Client: The target comes from a Hahella protein described as "polyketide synthase modules and related protein". Its sequence is: MKLEKEYIVSFILDRASELTKTSREQLIGDTALASIGVDSLYAVLICGRLEDHFGIEIEPILMFEHRTANEVADALLKMAQPV

The starting antibody Fv is: VH: DVQLQESGPSLVKPSQTLSLTCSVTGDSITGKYWSWIRKFPGNRLEYMGYVYSPVLTRYNPSLKSRISITRDTSKNQYYLDLNSVTTEDTATYYCANLRRGYWGQGTLVTVSA VL: DIVLTQSPATLSVTPGNSVSLSCRASQSVIILLHWYQQKSHESPRLLIKYASQLMSGIPSRFRGRGRGTRFRLSINSVETEDFGMYFCQQLASFPYTFGGGTKLEIK

Computed backbone of the complex, before any changes:
């Protein structure tokens, strides 16, 4: 319940908009984050914000292995499954 | 207020399995990465691996599948099993959460006949 | 595996003076580098998280800097309690390797 894909995606895009100074309305879940200026440093910073907001620990490699907010959110949801 | 404490035997015979427990108090182990690290004589530190969940673990390839790291959320503990030990596995073993900087006090395990 | 090379291996200093310790990575670790202090018979103590973030309870005389492959830990006005081993650890690429350490000792 606390981890919903739409919330995770929106959170990532908000942080990416803030860091890159890109207009938020230009960003969608399938936007390639590297194409708007999210480099490896910004990816690490976004990862830290995800950890703080959702209260779980996330390896930065999760941000490196995926191109889009949709892909990151899917990976995060998969690792957080209670099974 | 978070504390990690290693427990287990201090002496293990070659070819046996080294089994250690890390007891975590003051925080839940769910949603966090729980590591084992060892320090050899001569101050060399080796990262052994972590457990996050029953299906999300990673192990240092240098341990060649001899290693298993598991957890028990009902006891708030996680475990190290290292199979087929030799004298080269003599080290001080630490449990740790690297992101928060929590480390146990360490336990010396000697592998000797 | 990413190799971390720490230098110098031993650093002798008179209390009150300042020092700088080096950690060099064999490939970029971005900012994903921790600094630890370990005194005799104690566990490692995390001083600096992610290159430059001073951990709570660590004196402000400790400062980390660097990005990519070159990192430094500075101790301004070394105090007697600062003597011991210092390790860097990278968290960019599994396995999360450590440097060989720098021993900080009284001159």
């Amino acid at each position: 319940m606390k981890l919903e894909k739409e919330y995770i995606v929106s959170f990532i895009l908000d942080r990416a908009s803030e860091l890159t100074k890109t207009s938020r309305e230009q960003l969608i879940g399938d936007t390639a984050l590297a194409s708007i200026g999210v480099d490896s440093l910004y990816a690490v910073l976004i990862c830290g914000r995800l950890e703080d907001h959702f209260g779980i620990e996330i390896e930065p490699i999760l941000m490196f292995e995926h191109r889009t907010a949709n892909e990151v959110a899917d990976a995060l949801l998969k690792m957080a499954q209670p099974v | 207020d978070v504390q990690l404490q290693e427990s287990g035997p201090s002496l293990v015979k070659p070819s046996q399995t080294l089994s250690l427990t890390c007891s975590v108090t003051g925080d839940s182990i769910t949603g966090k990465y729980w590591s084992w690290i060892r320090k050899f004589p001569g101050n060399r530190l080796e990262y052994m691996g972590y457990v996050y969940s029953p299906v999300l673990t990673r192990y240092n390839p240098s341990l060649k599948s001899r290693i298993s790291i598991t957890r028990d959320t009902s006891k708030n503990q996680y475990y190290l099993d290292l199979n087929s030990v030799t004298t080269e596995d003599t080290a001080t073993y630490y449990c740790a959460n690297l992101r928060r900087g929590y480390w146990g006090q360490g336990t010396l395990v000697t592998v000797s006949a | 595996d990413i190799v971390l090379t720490q230098s110098p291996a031993t650093l002798s200093v008179t209390p009150g003076n300042s020092v700088s310790l080096s950690c060099r990575a064999s490939q970029s670790v971005i900012i994903l580098l921790h600094w630890y202090q370990q005194k005799s018979h104690e566990s490692p103590r995390l001083l600096i998280k992610y290159a430059s973030q001073l951990m709570s309870g660590i004196p402000s005389r400790f400062r980390g800097r660097g990005r990519g492959t070159r990192f430094r830990l500075s101790i301004n006005s070394v105090e007697t309690e600062d003597f011991g081993m210092y390790f860097c650890q990278q968290l960019a690429s599994f396995p999360y390797t450590f440097g060989g350490g720098t021993k900080l000792e009284i001159k």

What is the site like?

Consultant: The target offers an acidic stretch, with Glu51, Glu57 and Glu59, and hydrophobic surface including Leu41, Val44, Phe64 and Met79. Binder residues are marked HC or LC for heavy or light chain, numbered sequentially along each. All structures and binding effects here are computed, not measured.

Client: HC Ser53 has no stable target contact. Would binding suffer on swapping HC serine 53 to arginine?

Consultant: No, it is predicted to hold steady, so the baseline, our best design so far, stays. The arginine hydrogen-bonds to the backbone of target Met79, apparently for little gain.

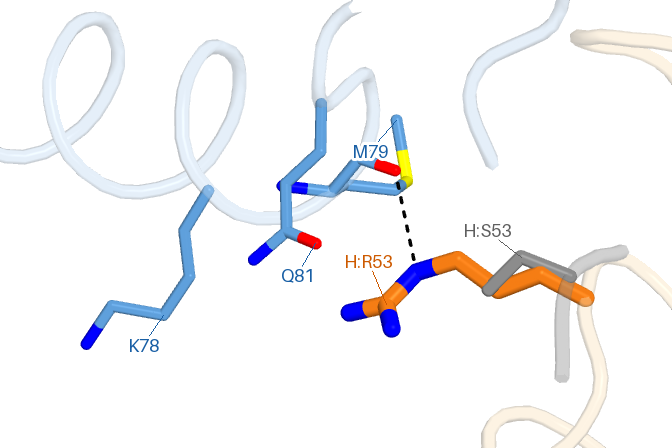
HC serine 53 to arginine, with the old side chain gray, the new one orange, and target Lys78, Met79 and Gln81 blue. The close-ups each come from a single predicted structure, whose polar contacts are dashed; a bond that most other predictions lack is treated as absent in the text.

Client: HC Leu56 rests against target Met79. True or false: HC leucine 56 to glutamate would boost affinity.

Consultant: False; predicted affinity goes down. The contact disappears, probably because a carboxylate is a poor partner for methionine's greasy side chain.

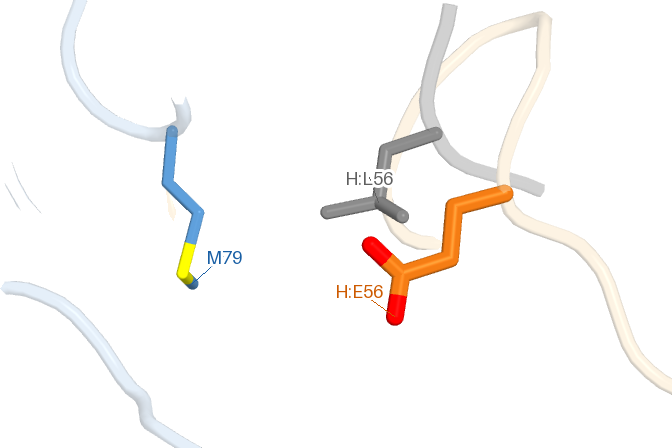
HC leucine 56 to glutamate, with target Met79.

Client: LC Tyr96 hydrogen-bonds to target Glu59. Would LC tyrosine 96 to arginine loosen the grip?

Consultant: No, the modelled grip stays about the same. A salt bridge replaces the hydrogen bond, but the cost of burying charge may cancel the benefit.

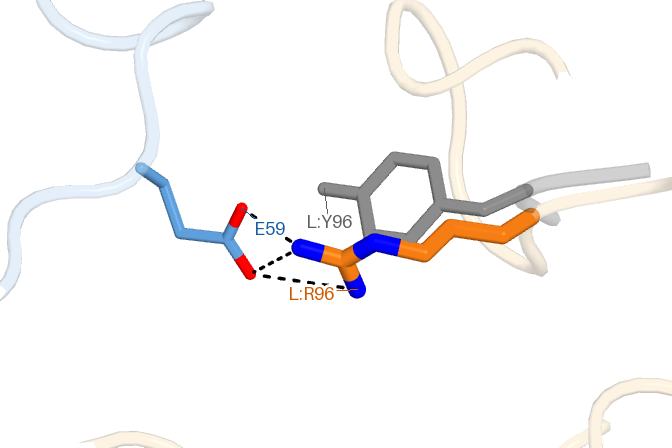
LC tyrosine 96 to arginine, with target Glu59.

Client: This trial combines HC tyrosine 50 to leucine, tyrosine 52 to phenylalanine and arginine 58 to glycine. HC Tyr50 hydrogen-bonds to target Glu59, HC Tyr52 meets target Met79, and HC Arg58 has no lasting contact. Would binding suffer?

Consultant: Yes, it is predicted to suffer. HC Phe52 keeps its contact, but HC Leu50 loses target Glu59. That missing bond is a plausible cause, though the trial does not isolate it.

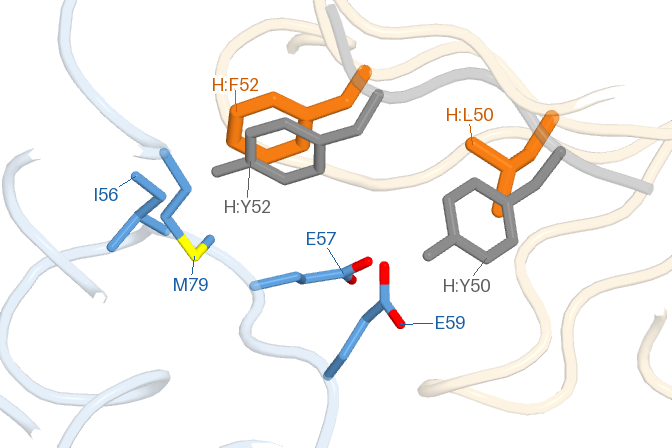
HC tyrosine 50 to leucine and tyrosine 52 to phenylalanine, with target Ile56, Glu57, Glu59 and Met79.

Client: HC Tyr33 lies against target Glu57, Ile58, Glu59 and Met79, hydrogen-bonding with both glutamate residues. True or false: HC tyrosine 33 to aspartate would boost affinity.

Consultant: False; computed affinity falls sharply. No reliable pose emerges, so lost packing and repulsion from the glutamates are only inferences.

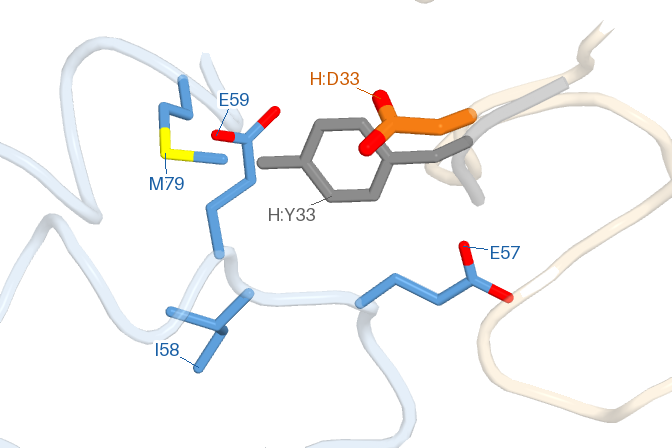
HC tyrosine 33 to aspartate, with target Glu57, Ile58, Glu59 and Met79.

Client: LC Gln53 makes no consistent contact. Would LC glutamine 53 to methionine loosen the grip?

Consultant: No, the predicted grip tightens, and this becomes the baseline. Methionine settles against target Leu41, likely extending the hydrophobic interface. Nearby, LC Leu32 gains target Ile61, while LC Ile30 and Ile31 release target Ser40 and Leu41 respectively.

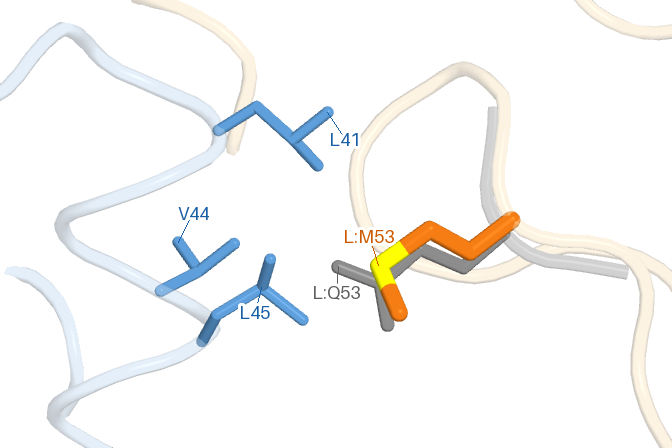
LC glutamine 53 to methionine, with target Leu41, Val44 and Leu45, the old binder overlaid on the new pose.

Client: HC Tyr33 now lies along target Glu57, Ile58 and Glu59. Would binding suffer with HC tyrosine 33 to glutamate?

Consultant: Yes, predicted binding suffers badly. The backbone bond to target Glu57 survives, but the new acid sits near target Glu59 and probably repels it. HC Arg99 also loses its bond to the backbone of target Ile58.

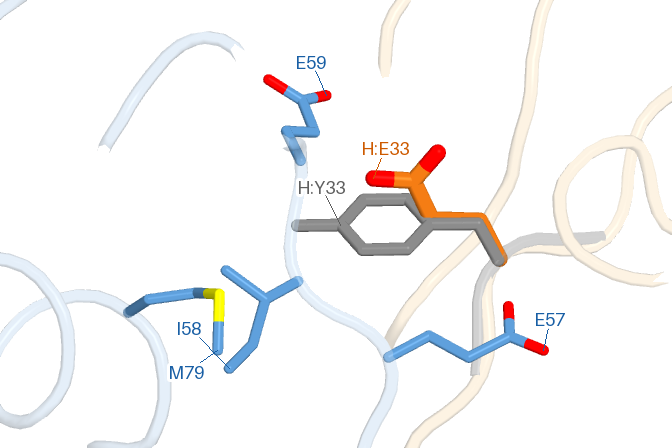
HC tyrosine 33 to glutamate, with target Glu57, Ile58, Glu59 and Met79.

Client: HC Val55 contacts target Val83, LC Leu91 grazes target Ile61, and LC Tyr96 bonds to target Glu59. True or false: HC valine 55 to threonine, LC leucine 91 to alanine and LC tyrosine 96 to leucine together would boost affinity.

Consultant: False; expected affinity drops steeply. Despite some new contacts elsewhere, the target Val83 contact goes, and target Glu59 loses hydrogen bonds from both LC position 96 and HC Tyr50. Stripping that acid of partners may be costly, but no single swap can be blamed.

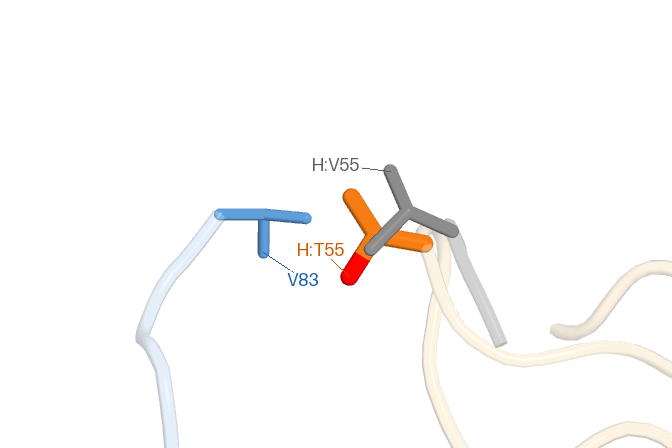
HC valine 55 to threonine, with target Val83, the old binder overlaid on the new pose.

Client: HC Arg99 touches target Glu57, Glu59 and Pro60 and bonds to the backbone of target Ile58. Would HC arginine 99 to lysine loosen the grip?

Consultant: No, the computed grip is about the same, so the baseline keeps arginine. Lysine retains target Glu57 and Ile58 and forms a salt bridge with target Glu51, perhaps offsetting its reduced packing.

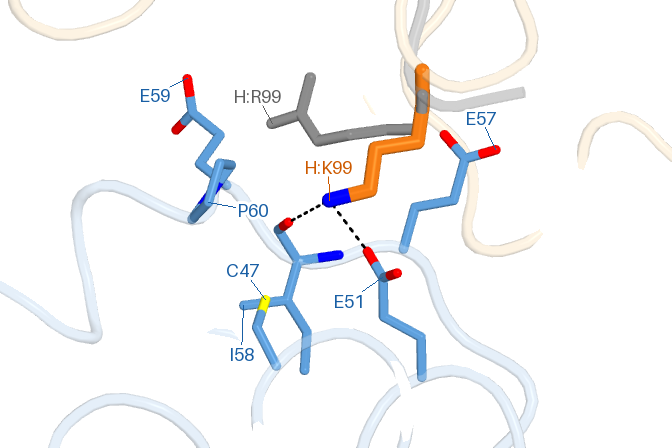
HC arginine 99 to lysine, with target Glu51, Glu57, Ile58, Glu59 and Pro60.

Client: Back to HC Tyr33, lying along target Glu57 to Glu59. Would binding suffer with HC tyrosine 33 to lysine?

Consultant: No, it is expected to hold steady. Lysine makes a salt bridge with target Glu59, but packs less, and HC Tyr50 loses its bond to that acid. It looks like an even trade.

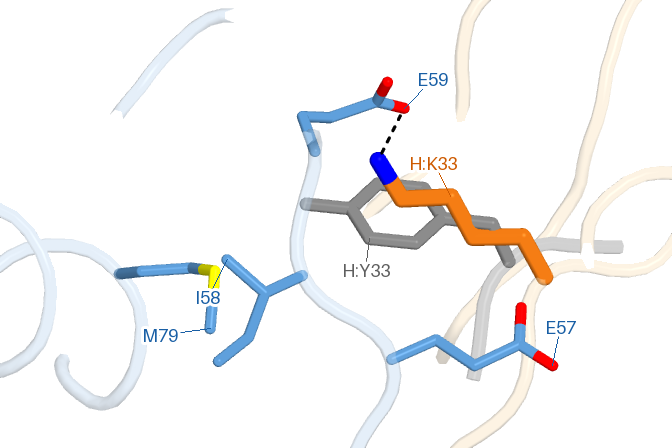
HC tyrosine 33 to lysine, with target Glu57, Ile58, Glu59 and Met79.

Client: HC Val55 leans on target Val83. True or false: HC valine 55 to leucine would boost affinity.

Consultant: False; predicted affinity stays level. Leucine makes the same contact, so its extra carbon seems to add little.

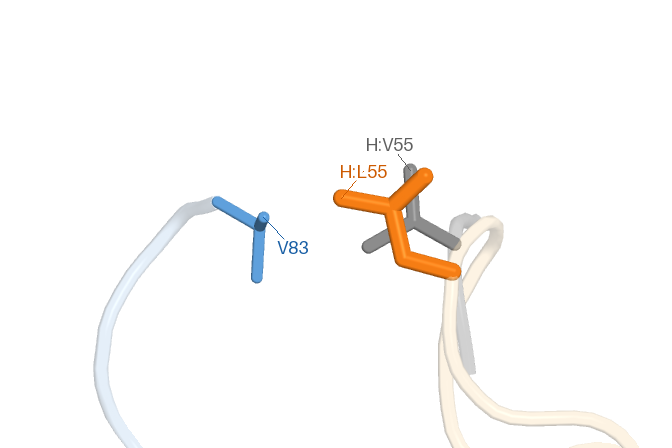
HC valine 55 to leucine, with target Val83.

Client: LC Ala92 just brushes target Ile61. Would LC alanine 92 to leucine loosen the grip?

Consultant: Yes, the modelled grip loosens greatly. Leucine reaches target Phe64, but LC Leu32 loses target Ile61 and Phe64, and neighbouring contacts shift. The added bulk probably displaces better packing.

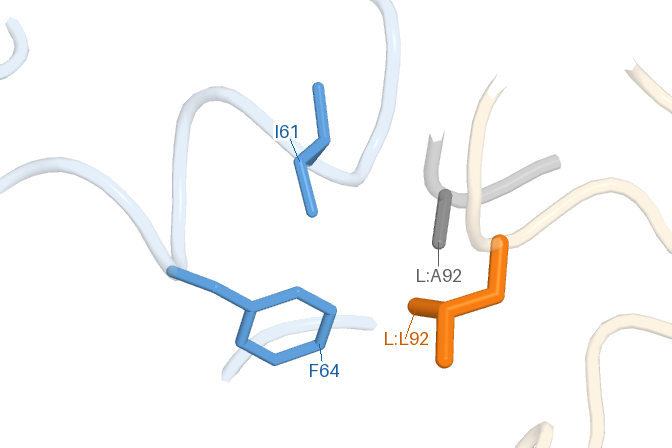
LC alanine 92 to leucine, with target Ile61 and Phe64.

Client: HC Tyr52 skims target Ile56, Glu57 and Met79, HC Leu56 skims that methionine too, and LC Ile31 contacts target Ser40 and Val44. Would binding suffer with HC tyrosine 52 to isoleucine, HC leucine 56 to isoleucine and LC isoleucine 31 to valine?

Consultant: Yes, predicted binding suffers. Both HC isoleucines make only glancing contact, and LC Val31 misses target Val44. Thinner packing may be responsible, though the swaps cannot be separated.

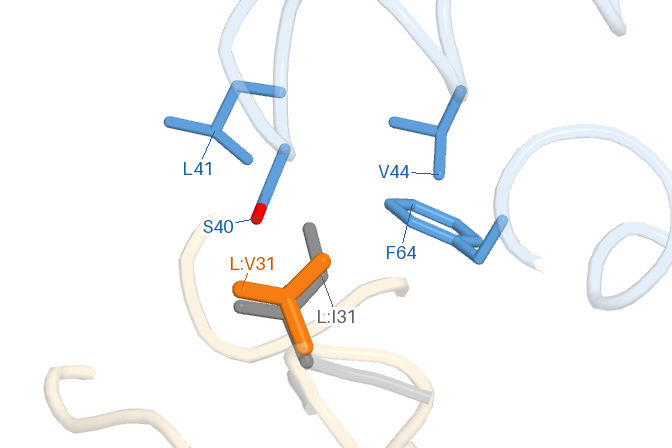
LC isoleucine 31 to valine, with target Ser40, Leu41, Val44 and Phe64.

Client: The baseline's HC Tyr52 has those same light contacts. True or false: HC tyrosine 52 to phenylalanine alone would boost affinity.

Consultant: True, predicted affinity goes up, and the swap joins the baseline. The ring only grazes target Glu57 and Met79, so contacts do not explain the gain. Its companion swaps probably masked the benefit in the earlier combination.

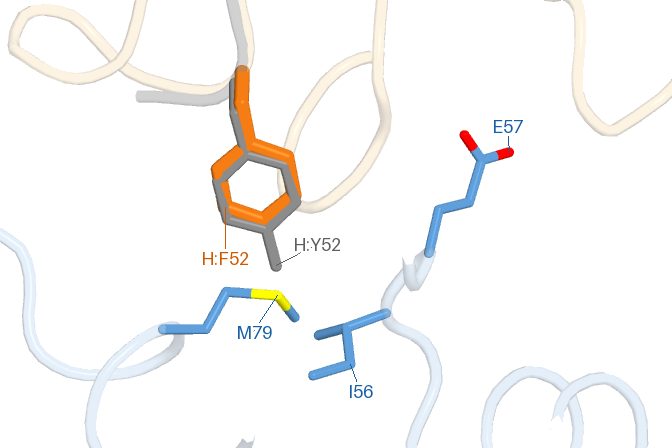
HC tyrosine 52 to phenylalanine, with target Ile56, Glu57 and Met79.

Client: LC Met53 sits against target Leu41. Would LC methionine 53 to tryptophan loosen the grip?

Consultant: Yes, the computed grip is far looser. Tryptophan meets target Leu45 instead, while LC Leu32 loses target Ile61 and HC Arg99 loses target Pro60. The rigid ring may not fit where flexible methionine does.

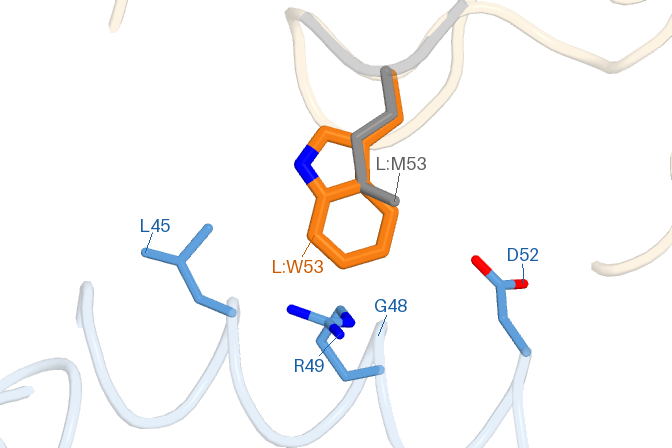
LC methionine 53 to tryptophan, with target Leu45, Gly48, Arg49 and Asp52, the old binder overlaid on the new pose.

Client: Take HC tyrosine 33 to phenylalanine, HC arginine 99 to lysine and LC phenylalanine 94 to histidine. HC Tyr33 currently touches target Glu57 and Glu59, HC Arg99 engages target Glu51 and Glu57 through Pro60, and LC Phe94 has no stable contact. Would binding suffer?

Consultant: No, predicted binding actually improves, and all three enter the baseline. HC Phe33 adds packing against target Ile58 and Met79, HC Lys99 keeps target Glu51, Glu57 and Ile58, and LC His94 finds no steady partner. The ring's broader packing may help, since lysine alone was neutral earlier, but the credit belongs to the set.

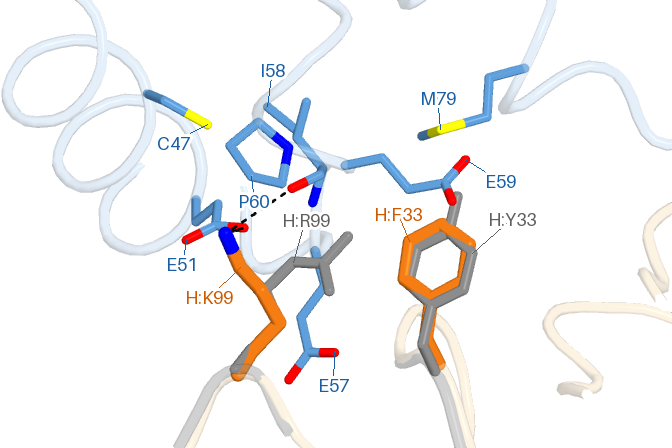
HC tyrosine 33 to phenylalanine and arginine 99 to lysine, with target Glu51, Glu57, Ile58, Glu59 and Met79.

Client: Which design comes out best?

Consultant: This baseline, predicted to bind far better than the start. It carries HC Phe33, Phe52 and Lys99 with LC Met53 and His94: VH: DVQLQESGPSLVKPSQTLSLTCSVTGDSITGKFWSWIRKFPGNRLEYMGYVFSPVLTRYNPSLKSRISITRDTSKNQYYLDLNSVTTEDTATYYCANLKRGYWGQGTLVTVSA VL: DIVLTQSPATLSVTPGNSVSLSCRASQSVIILLHWYQQKSHESPRLLIKYASMLMSGIPSRFRGRGRGTRFRLSINSVETEDFGMYFCQQLASHPYTFGGGTKLEIK

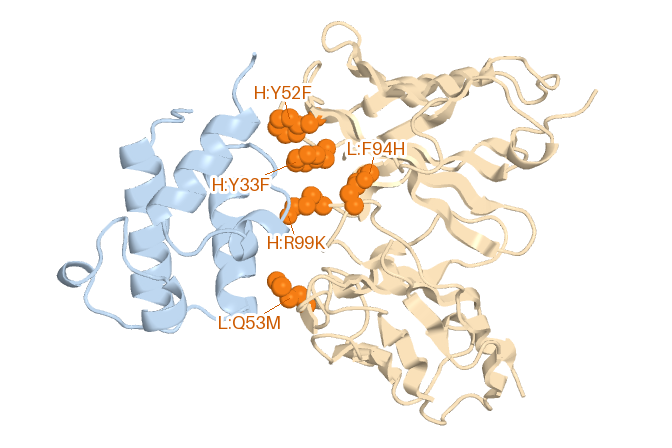
The final complex, with the target pale blue, the binder pale orange, and side chains that differ from the start as orange spheres.

Client: So what does this target want from a binder?

Consultant: Along the acidic stretch, the predictions favor an aromatic ring at HC 33, with lysine tolerated, and a positive side chain at HC 99 facing target Glu51. They also favor keeping hydrogen-bond partners: HC Tyr50 and LC Tyr96 for target Glu59, alongside HC Gly31 and Asn97 for target Glu57. Phenylalanine is preferred to tyrosine at HC 52.

On the hydrophobic surface, they favor aliphatic side chains at LC 30 to 32, joined by LC Tyr50, and flexible methionine at LC 53 against target Leu41 and Leu45. They argue against acids at HC 33 or 56, leaving target Glu59 unpartnered, and bulk such as tryptophan at LC 53 or leucine at LC 92, where a new contact comes at the expense of existing ones.